# Side-chain replacements in a minibinder against the RelE toxin

A site that mixes aromatic and aliphatic side chains with lysines, arginines and acidic residues poses a double problem: a binder has to cover the nonpolar surface without burying unpaired charges. The site studied here belongs to the addiction module toxin RelE from Actinomycetaceae, and the binder was a 91-residue miniprotein. All structures and all changes in binding were computed, and none was checked by experiment.

Target sequence: MWIFQFHETGCKAVFKKFAPQQALLEDAITHALNAQLETDFVKTKLASRRTFEGLKVYECRVNTGKLPALRVAFTVRDRTVTVVYLSNHIQKSDFTHEIEAFLK

Starting binder: NDQQLERMTPEQLRQHFMQRYRRAKQQGVRYADDDEDYYGQGQQQQQQAAYGAAPPEERALNYEARLELYVPVMLARRAALLEARRRRQQQ

This is the structural model for those sequences.
Amino acid sequence: MWIFQFHETGCKAVFKKFAPQQALLEDAITHALNAQLETDFVKTKLASRRTFEGLKVYECRVNTGKLPALRVAFTVRDRTVTVVYLSNHIQKSDFTHEIEAFLK
Amino acid sequence: NDQQLERMTPEQLRQHFMQRYRRAKQQGVRYADDDEDYYGQGQQQQQQAAYGAAPPEERALNYEARLELYVPVMLARRAALLEARRRRQQQ
């Protein structure tokens, strides 16, 4: 069983922007990350060369059906997946700039 | 090959999953080193198998980073599987 946590600061902007649907977004993100855990991370890549709390940061794109697609940055330690950053800017170059500014 | 895995030390099991991952890459498993950035720049980028892939240096970094993620996850998945088996046998 995997534990999913959402970092307050890194997820705040997206959750505030889509506040009425935050629970739906959390469910969609959790489902997509569970799928990565079950498929050997084939749609996952390194988010940045910078680390978060000493951990490498990974990212994948999450399609949310009727809600906007997101890029999700996350770390894994033990049985916990921590979502450290969310963006609704799905182009990789935009996301890379955002996450590297956040991890600074 | 569950019986062999059950007899491995933690370090042997770690090495087993490292080798499994490396073998899968040698056998052509595709990874998302080319995402929608690859597809968002035009149709020309779809003509070559390696065309939308990240630069070789970046792909090497992604491979090593995924390996570092994969092995602990496989260990945790195996531990959860063995726990579930034990609970079924107690019922």

The starting binder met the target through a loop and its third helix. Each variant was made from, and compared with, the best design up to that point, called the baseline.

## Asp33→Trp + Asp35→Glu

Asp33→Trp + Asp35→Glu was predicted to be strongly destabilizing for binding. In the binder's loop, Asp33 had grazed target Lys45 and Asp35 had formed a salt bridge with it. The variant had no reliable bound pose. Added bulk and a displaced carboxylate may have disturbed the loop, but the two effects could not be separated.

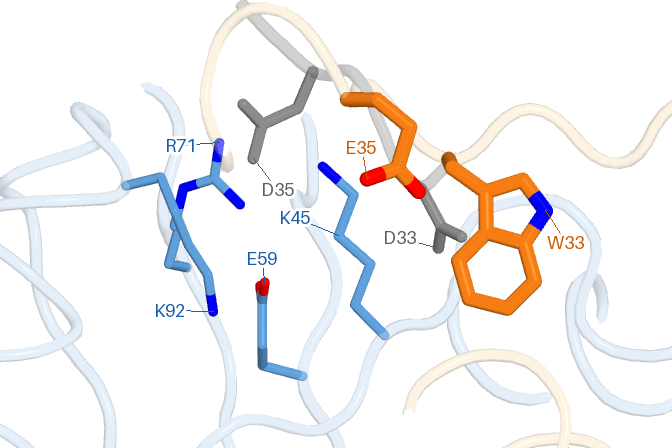
Asp33→Trp + Asp35→Glu near target Lys45, Glu59, Arg71 and Lys92, with old side chains in gray, new ones in orange and target residues in blue. In every panel, a dashed line is a polar contact in that particular model; the text counts only contacts that most of the models share.

## Arg66→Leu + Tyr70→Ile

With Arg66→Leu + Tyr70→Ile in helix 3, predicted binding deteriorated. Arg66 had hydrogen-bonded to the backbone of target Thr44, and Tyr70 had rested against target Asp40. Leu66 instead packed against target Phe41, Thr44 and Tyr58, and Ile70 against Phe41. Binder Asn62 also lost its hydrogen bond to the backbone of target Leu46. The added nonpolar contact apparently did not repay the lost polar anchors.

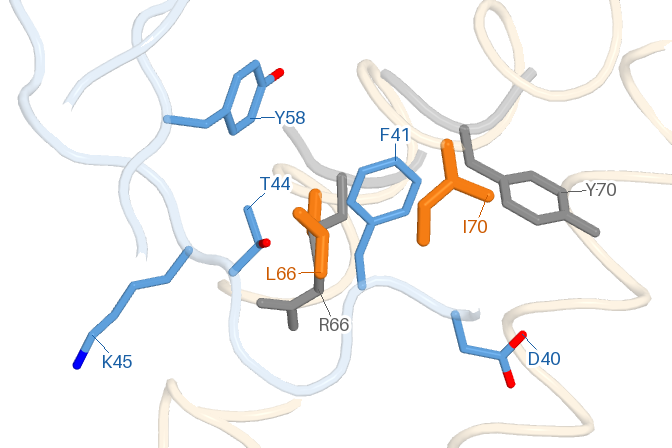
Arg66→Leu + Tyr70→Ile with target Asp40, Phe41, Thr44, Lys45 and Tyr58.

## Tyr31→Arg + Asp35→Asn + Glu68→Asn + Leu69→Glu

Introduced into this binder, Tyr31→Arg + Asp35→Asn + Glu68→Asn + Leu69→Glu was a large setback for predicted binding, and no pose could be assigned with confidence. Tyr31 had covered target Val42, while Leu69 had sat against target Phe41, Tyr58 and Val76. Asp35 and Glu68 had paired with target Lys45 and Lys56, respectively. Charging two nonpolar contacts while neutralizing two salt bridges probably mismatched the surface in several places.

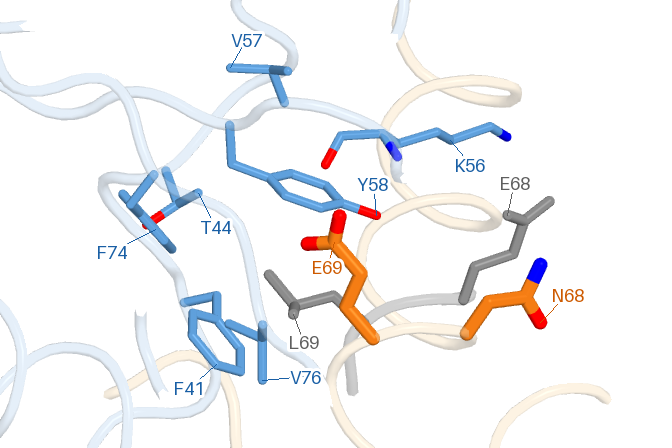
Leu69→Glu and Glu68→Asn, superposed on the baseline pose, with target Phe41, Lys56, Tyr58, Phe74 and Val76.

## Glu68→Gln + Leu69→Phe + Arg77→Met

Next to the baseline, the Glu68→Gln + Leu69→Phe + Arg77→Met variant was predicted to bind far worse. Its placement was uncertain. Gln68 lacked the charge that had paired with target Lys56, and methionine could reproduce neither Arg77's salt bridge to target Asp40 nor its hydrogen bond to the backbone of target Leu37. Phe69 remained nonpolar, but its rigid ring may have fitted poorly.

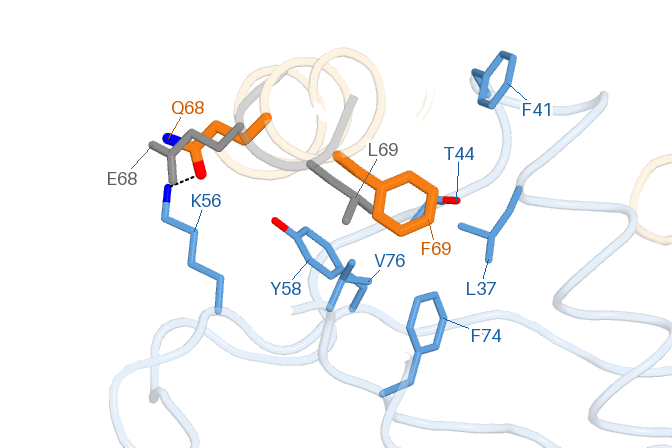
Leu69→Phe and Glu68→Gln with target Phe41, Lys56, Tyr58, Phe74 and Val76.

## Asp33→His + Leu69→Tyr

Asp33→His + Leu69→Tyr amounted to a major downgrade in modelled binding and left no dependable pose. Asp33 had made only marginal contact with target Lys45, so suspicion fell more on Leu69, where a larger ring with a hydroxyl would have to fit the hydrophobic patch. An effect of His33 on the loop could not be excluded.

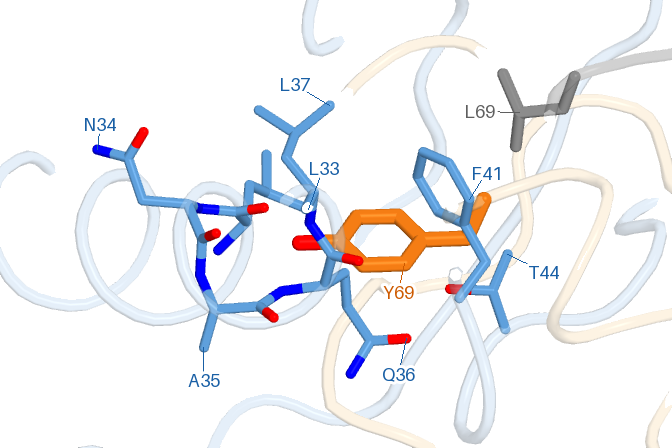
Leu69→Tyr, superposed on the baseline pose, with target Leu33, Leu37, Phe41 and Thr44.

## Asp33→Gly + Leu69→Phe + Ala76→Pro + Arg77→Phe

The computed verdict on Asp33→Gly + Leu69→Phe + Ala76→Pro + Arg77→Phe was severe destabilization of binding. No credible complex emerged. Ala76 had only brushed target Trp2 and Arg79, but proline lacks the backbone NH that a helix needs. Phe77 could not make arginine's polar contacts, Phe69 again enlarged a packed side chain, and Gly33 may have loosened the loop.

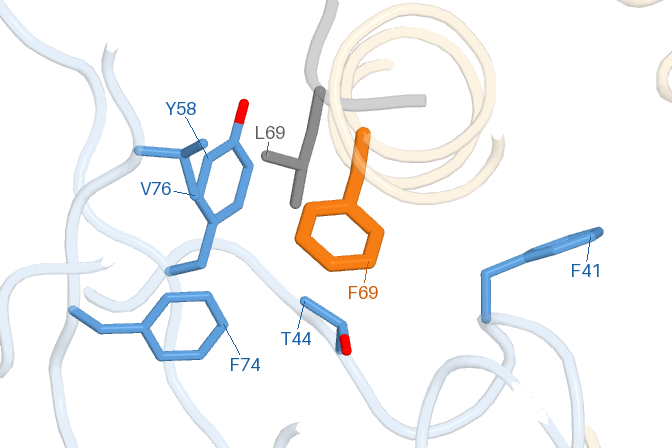
Leu69→Phe with target Phe41, Thr44, Tyr58, Phe74 and Val76.

## Asn62→Arg + Glu68→Ala + Leu69→Pro + Tyr70→Pro

For Asn62→Arg + Glu68→Ala + Leu69→Pro + Tyr70→Pro, predicted binding fell sharply, with no settled pose. All four original residues had touched the target from helix 3, which consecutive prolines would probably distort. In addition, Ala68 could not pair with target Lys56, and Arg62 put a positive charge where asparagine had lain against target Lys45.

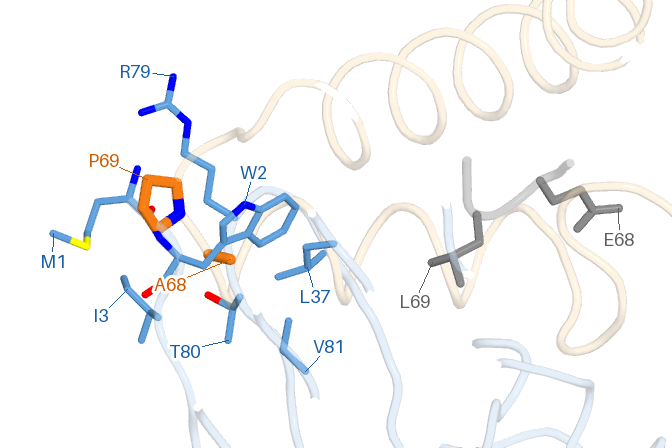
Leu69→Pro and Glu68→Ala, superposed on the baseline pose, with target Met1, Trp2, Ile3, Leu37 and Arg79.

## Phe17→Tyr + Pro72→Arg

In this binder, Phe17→Tyr + Pro72→Arg was an improvement for predicted binding, and the variant became the baseline. Position 17, in helix 2, had no persistent target contact before or after. Pro72 had none either, whereas Arg72 lay against target Val76, and binder Ala80 gained contact with target Arg79. Removing a proline may have regularized helix 3, although neither replacement was tested alone.

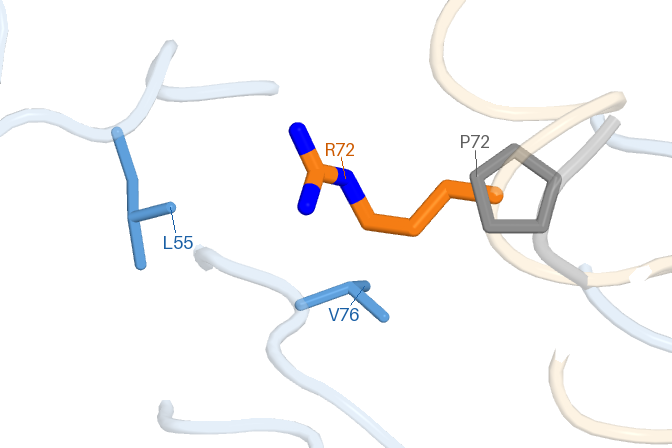
Pro72→Arg with target Leu55 and Val76.

## Tyr39→Trp + Leu69→Lys

Relative to the new baseline, the Tyr39→Trp + Leu69→Lys variant was expected to bind much more weakly. It could not be placed reliably. Loop residue Tyr39 had made no lasting target contact, while Leu69 had nestled among target Phe41, Tyr58, Phe74 and Val76. The cost of burying a lysine charge there was the likelier explanation.

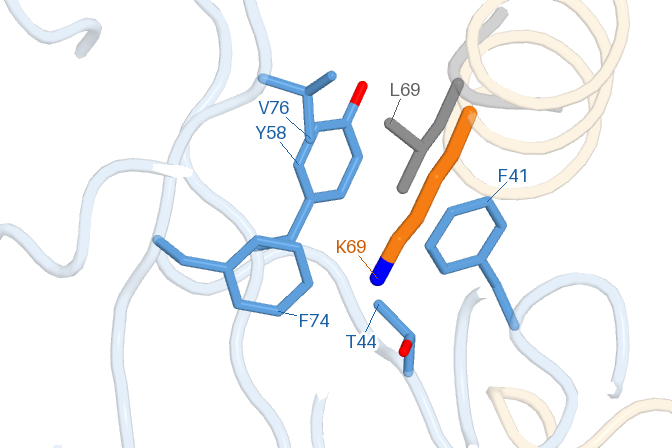
Leu69→Lys, superposed on the baseline pose, with target Phe41, Thr44, Tyr58, Phe74 and Val76.

## Glu36→Asp + Gln45→Gly + Leu61→Ile + Glu68→Asp

Glu36→Asp + Gln45→Gly + Leu61→Ile + Glu68→Asp counted as an upgrade to predicted binding, and all four replacements were carried forward. Asp68 stayed against target Lys56, trading the salt bridge for a hydrogen bond to target Tyr58. Position 61 shifted from target Arg49 to Leu46, a natural partner for isoleucine. In the loop, Asp36 came within grazing distance of target Arg61, and Gly45 remained off the interface.

Elsewhere, binder Asp35 regained a salt bridge to target Lys45. Against this, binder Asp37 approached the like charge of target Glu59, and binder Ala65 and Arg77 each lost a polar contact. These mixed changes did not single out a cause.

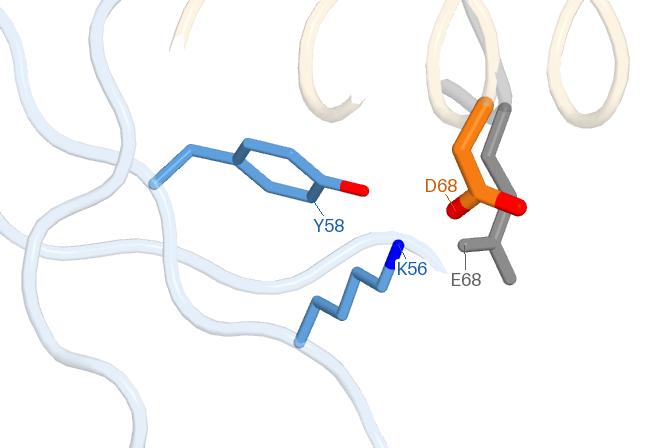
Glu68→Asp with target Lys56 and Tyr58.

## Asp68→Trp + Arg72→Phe

Asp68→Trp + Arg72→Phe was computed to destabilize binding. Trp68 gave up the contact with target Lys56 and the hydrogen bond to target Tyr58, which it now only skimmed. Phe72 packed against target Val76, Arg77 and Asp78, more extensively than arginine had, but binder Asp35 lost its salt bridge. Aromatic surface seemed a poor exchange for polar pairing.

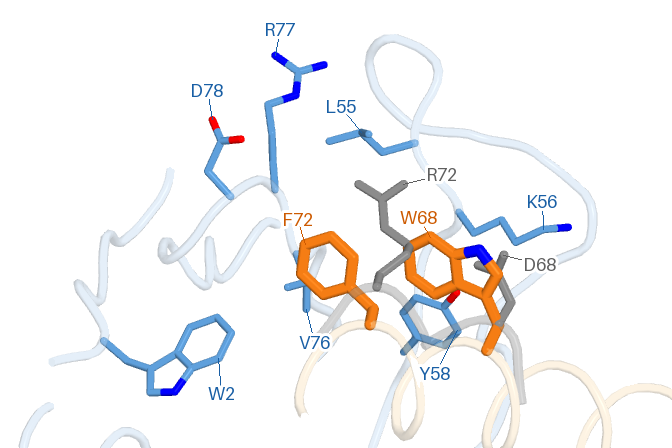
Arg72→Phe and Asp68→Trp with target Lys56, Tyr58, Val76, Arg77 and Asp78.

## Asp35→Gln + Ala65→Met + Leu69→Trp

With Asp35→Gln + Ala65→Met + Leu69→Trp, modelled binding deteriorated greatly, and the pose became indeterminate. Ala65 had fitted against target Leu46 and Tyr58, one helical turn from Leu69. Enlarging both could have held helix 3 away from the target, while Gln35 removed a charge that had paired with target Lys45.

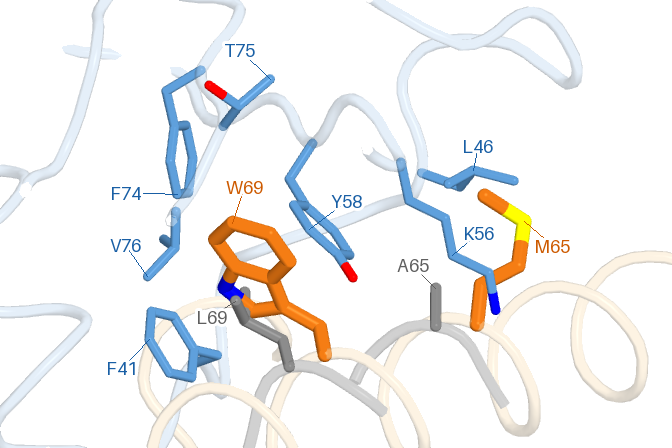
Leu69→Trp and Ala65→Met, superposed on the baseline pose, with target Phe41, Leu46, Tyr58, Phe74 and Val76.

## Tyr38→Phe + Asn62→Ser + Ala65→Leu

Once introduced, Tyr38→Phe + Asn62→Ser + Ala65→Leu was a severe setback for predicted binding. No trustworthy pose remained. Tyr38 and Asn62 had both touched target Lys45, and Asn62 had hydrogen-bonded to the backbone of target Leu46. Serine may have been too short to keep that bond, and leucine too large for alanine's place. The role of the missing tyrosine hydroxyl was unclear.

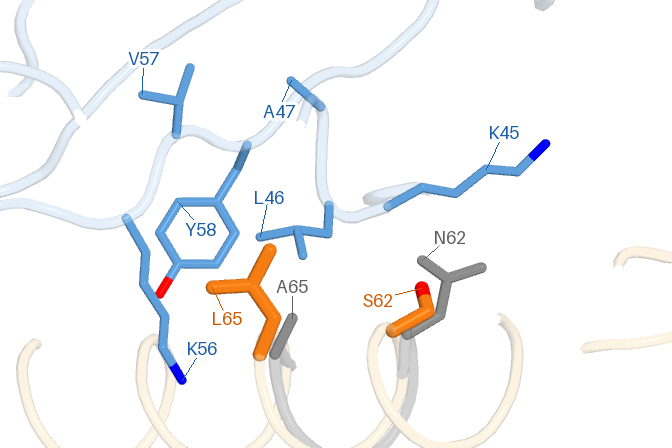
Ala65→Leu and Asn62→Ser, superposed on the baseline pose, with target Lys45, Leu46, Lys56 and Tyr58.

## Asp2→Glu + Lys25→Leu + Ile61→Tyr

Compared with the baseline, the Asp2→Glu + Lys25→Leu + Ile61→Tyr variant was predicted to bind far worse. Positions 2 and 25, in helices 1 and 2, stayed clear of the target. Tyr61 kept the contact with target Leu46 and added target Arg49, while binder Asp37 and Asn62 lost their contacts with target Lys45. These modest shifts did not explain so large a loss.

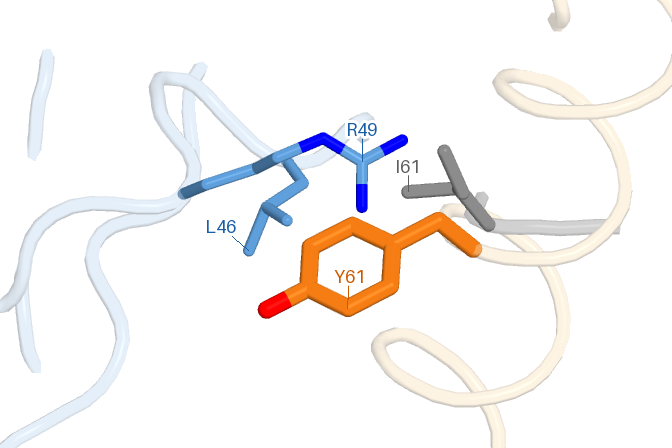
Ile61→Tyr with target Leu46 and Arg49.

## Glu6→Leu + Leu13→Ile + Glu64→Asp

Glu6→Leu + Leu13→Ile + Glu64→Asp represented an upgrade to computed binding and became the baseline. None of these positions, one in each of the first three helices, held a stable target contact before or after, so any effect was presumably indirect. Binder Arg20 gained a salt bridge to target Asp40, and the backbone of binder Arg30 hydrogen-bonded to target Lys43. Binder Asp37 moved away from target Glu59, although the Asp35 salt bridge and the Ile61 contact with target Leu46 were lost.

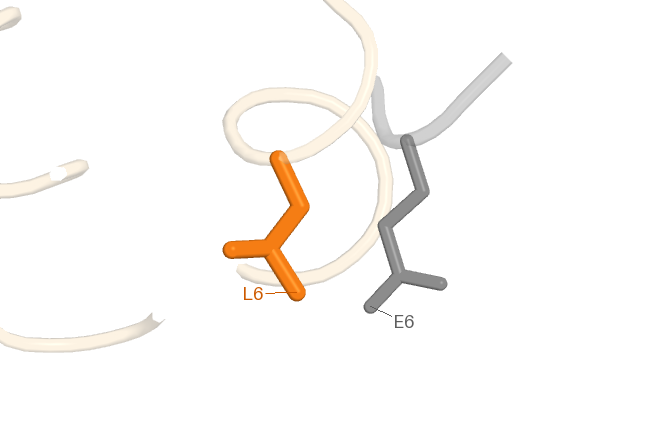
Glu6→Leu, with the previous binder superposed on the variant's pose and no target residue near enough to draw.

## Ala65→Asp + Val73→Phe

The prediction for Ala65→Asp + Val73→Phe was marked destabilization of binding. The binder adopted a different pose, in which Asp65 formed a salt bridge with target Lys56 but lost target Leu46 and the backbone hydrogen bond to target Tyr58. Val73 had packed against target Trp2, Leu37 and Phe41, whereas Phe73 exchanged Phe41 for Met1. The larger side chains may have pushed the helix out of its seat.

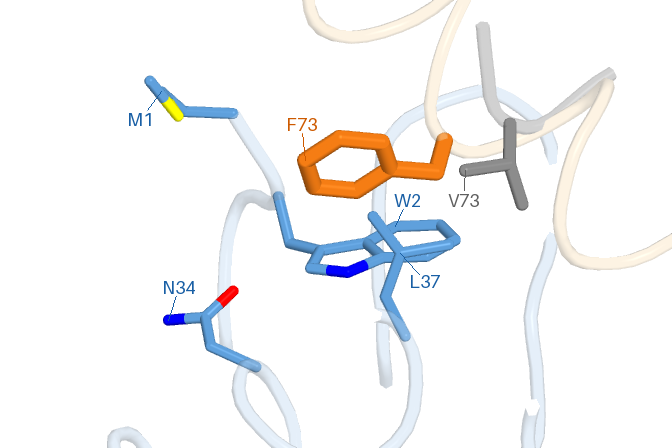
Val73→Phe, with the baseline superposed on the variant's pose, beside target Met1, Trp2, Asn34 and Leu37.

## Final design

The best design carried Glu6→Leu + Leu13→Ile + Phe17→Tyr + Glu36→Asp + Gln45→Gly + Leu61→Ile + Glu64→Asp + Glu68→Asp + Pro72→Arg. It was predicted to bind far better than the starting binder, with a confidently modelled interface.

Final binder: NDQQLLRMTPEQIRQHYMQRYRRAKQQGVRYADDDDDYYGQGQQGQQQAAYGAAPPEERAINYDARLDLYVRVMLARRAALLEARRRRQQQ

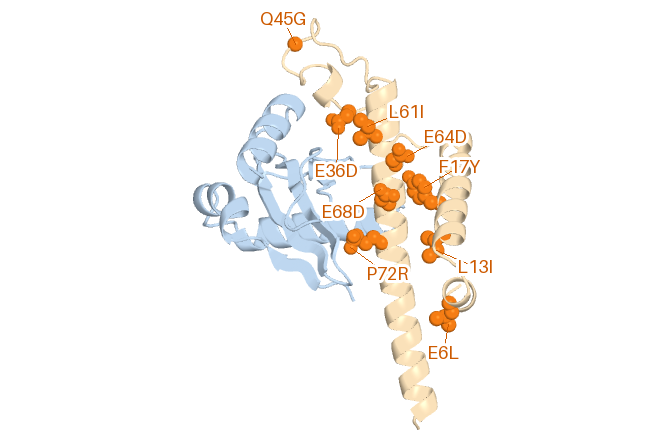
The final complex, with the target in pale blue, the binder in pale orange and the side chains that differ from the start as orange spheres.

## What the predictions favored at this site

The predictions favored a compact aliphatic face on binder helix 3: Ala65 against target Leu46 and Tyr58, Leu69 among target Phe41, Tyr58, Phe74 and Val76, and Val73 against target Trp2, Leu37 and Phe41. Every variant with a larger, charged or proline residue at these positions fared far worse, though each also carried other replacements.

Around that core, the favored side chains were hydrogen-bond donors and complementary charges. Binder Asn62, Arg66 and Arg77 bonded to the target backbone at Leu46, Thr44 and Leu37, respectively. In the final model, binder Asp68 paired with target Lys56, Asp36 with target Lys45 and Arg71, and Arg20 with target Asp40, against which binder Tyr17 and Tyr70 also packed. The binder's loop covered target Val42 with Val29 and Tyr31 and made backbone hydrogen bonds through Arg30 and Ala32.

The predictions argued against bulk or charge in the core, prolines in helix 3, and trading polar anchors for extra hydrophobic contact.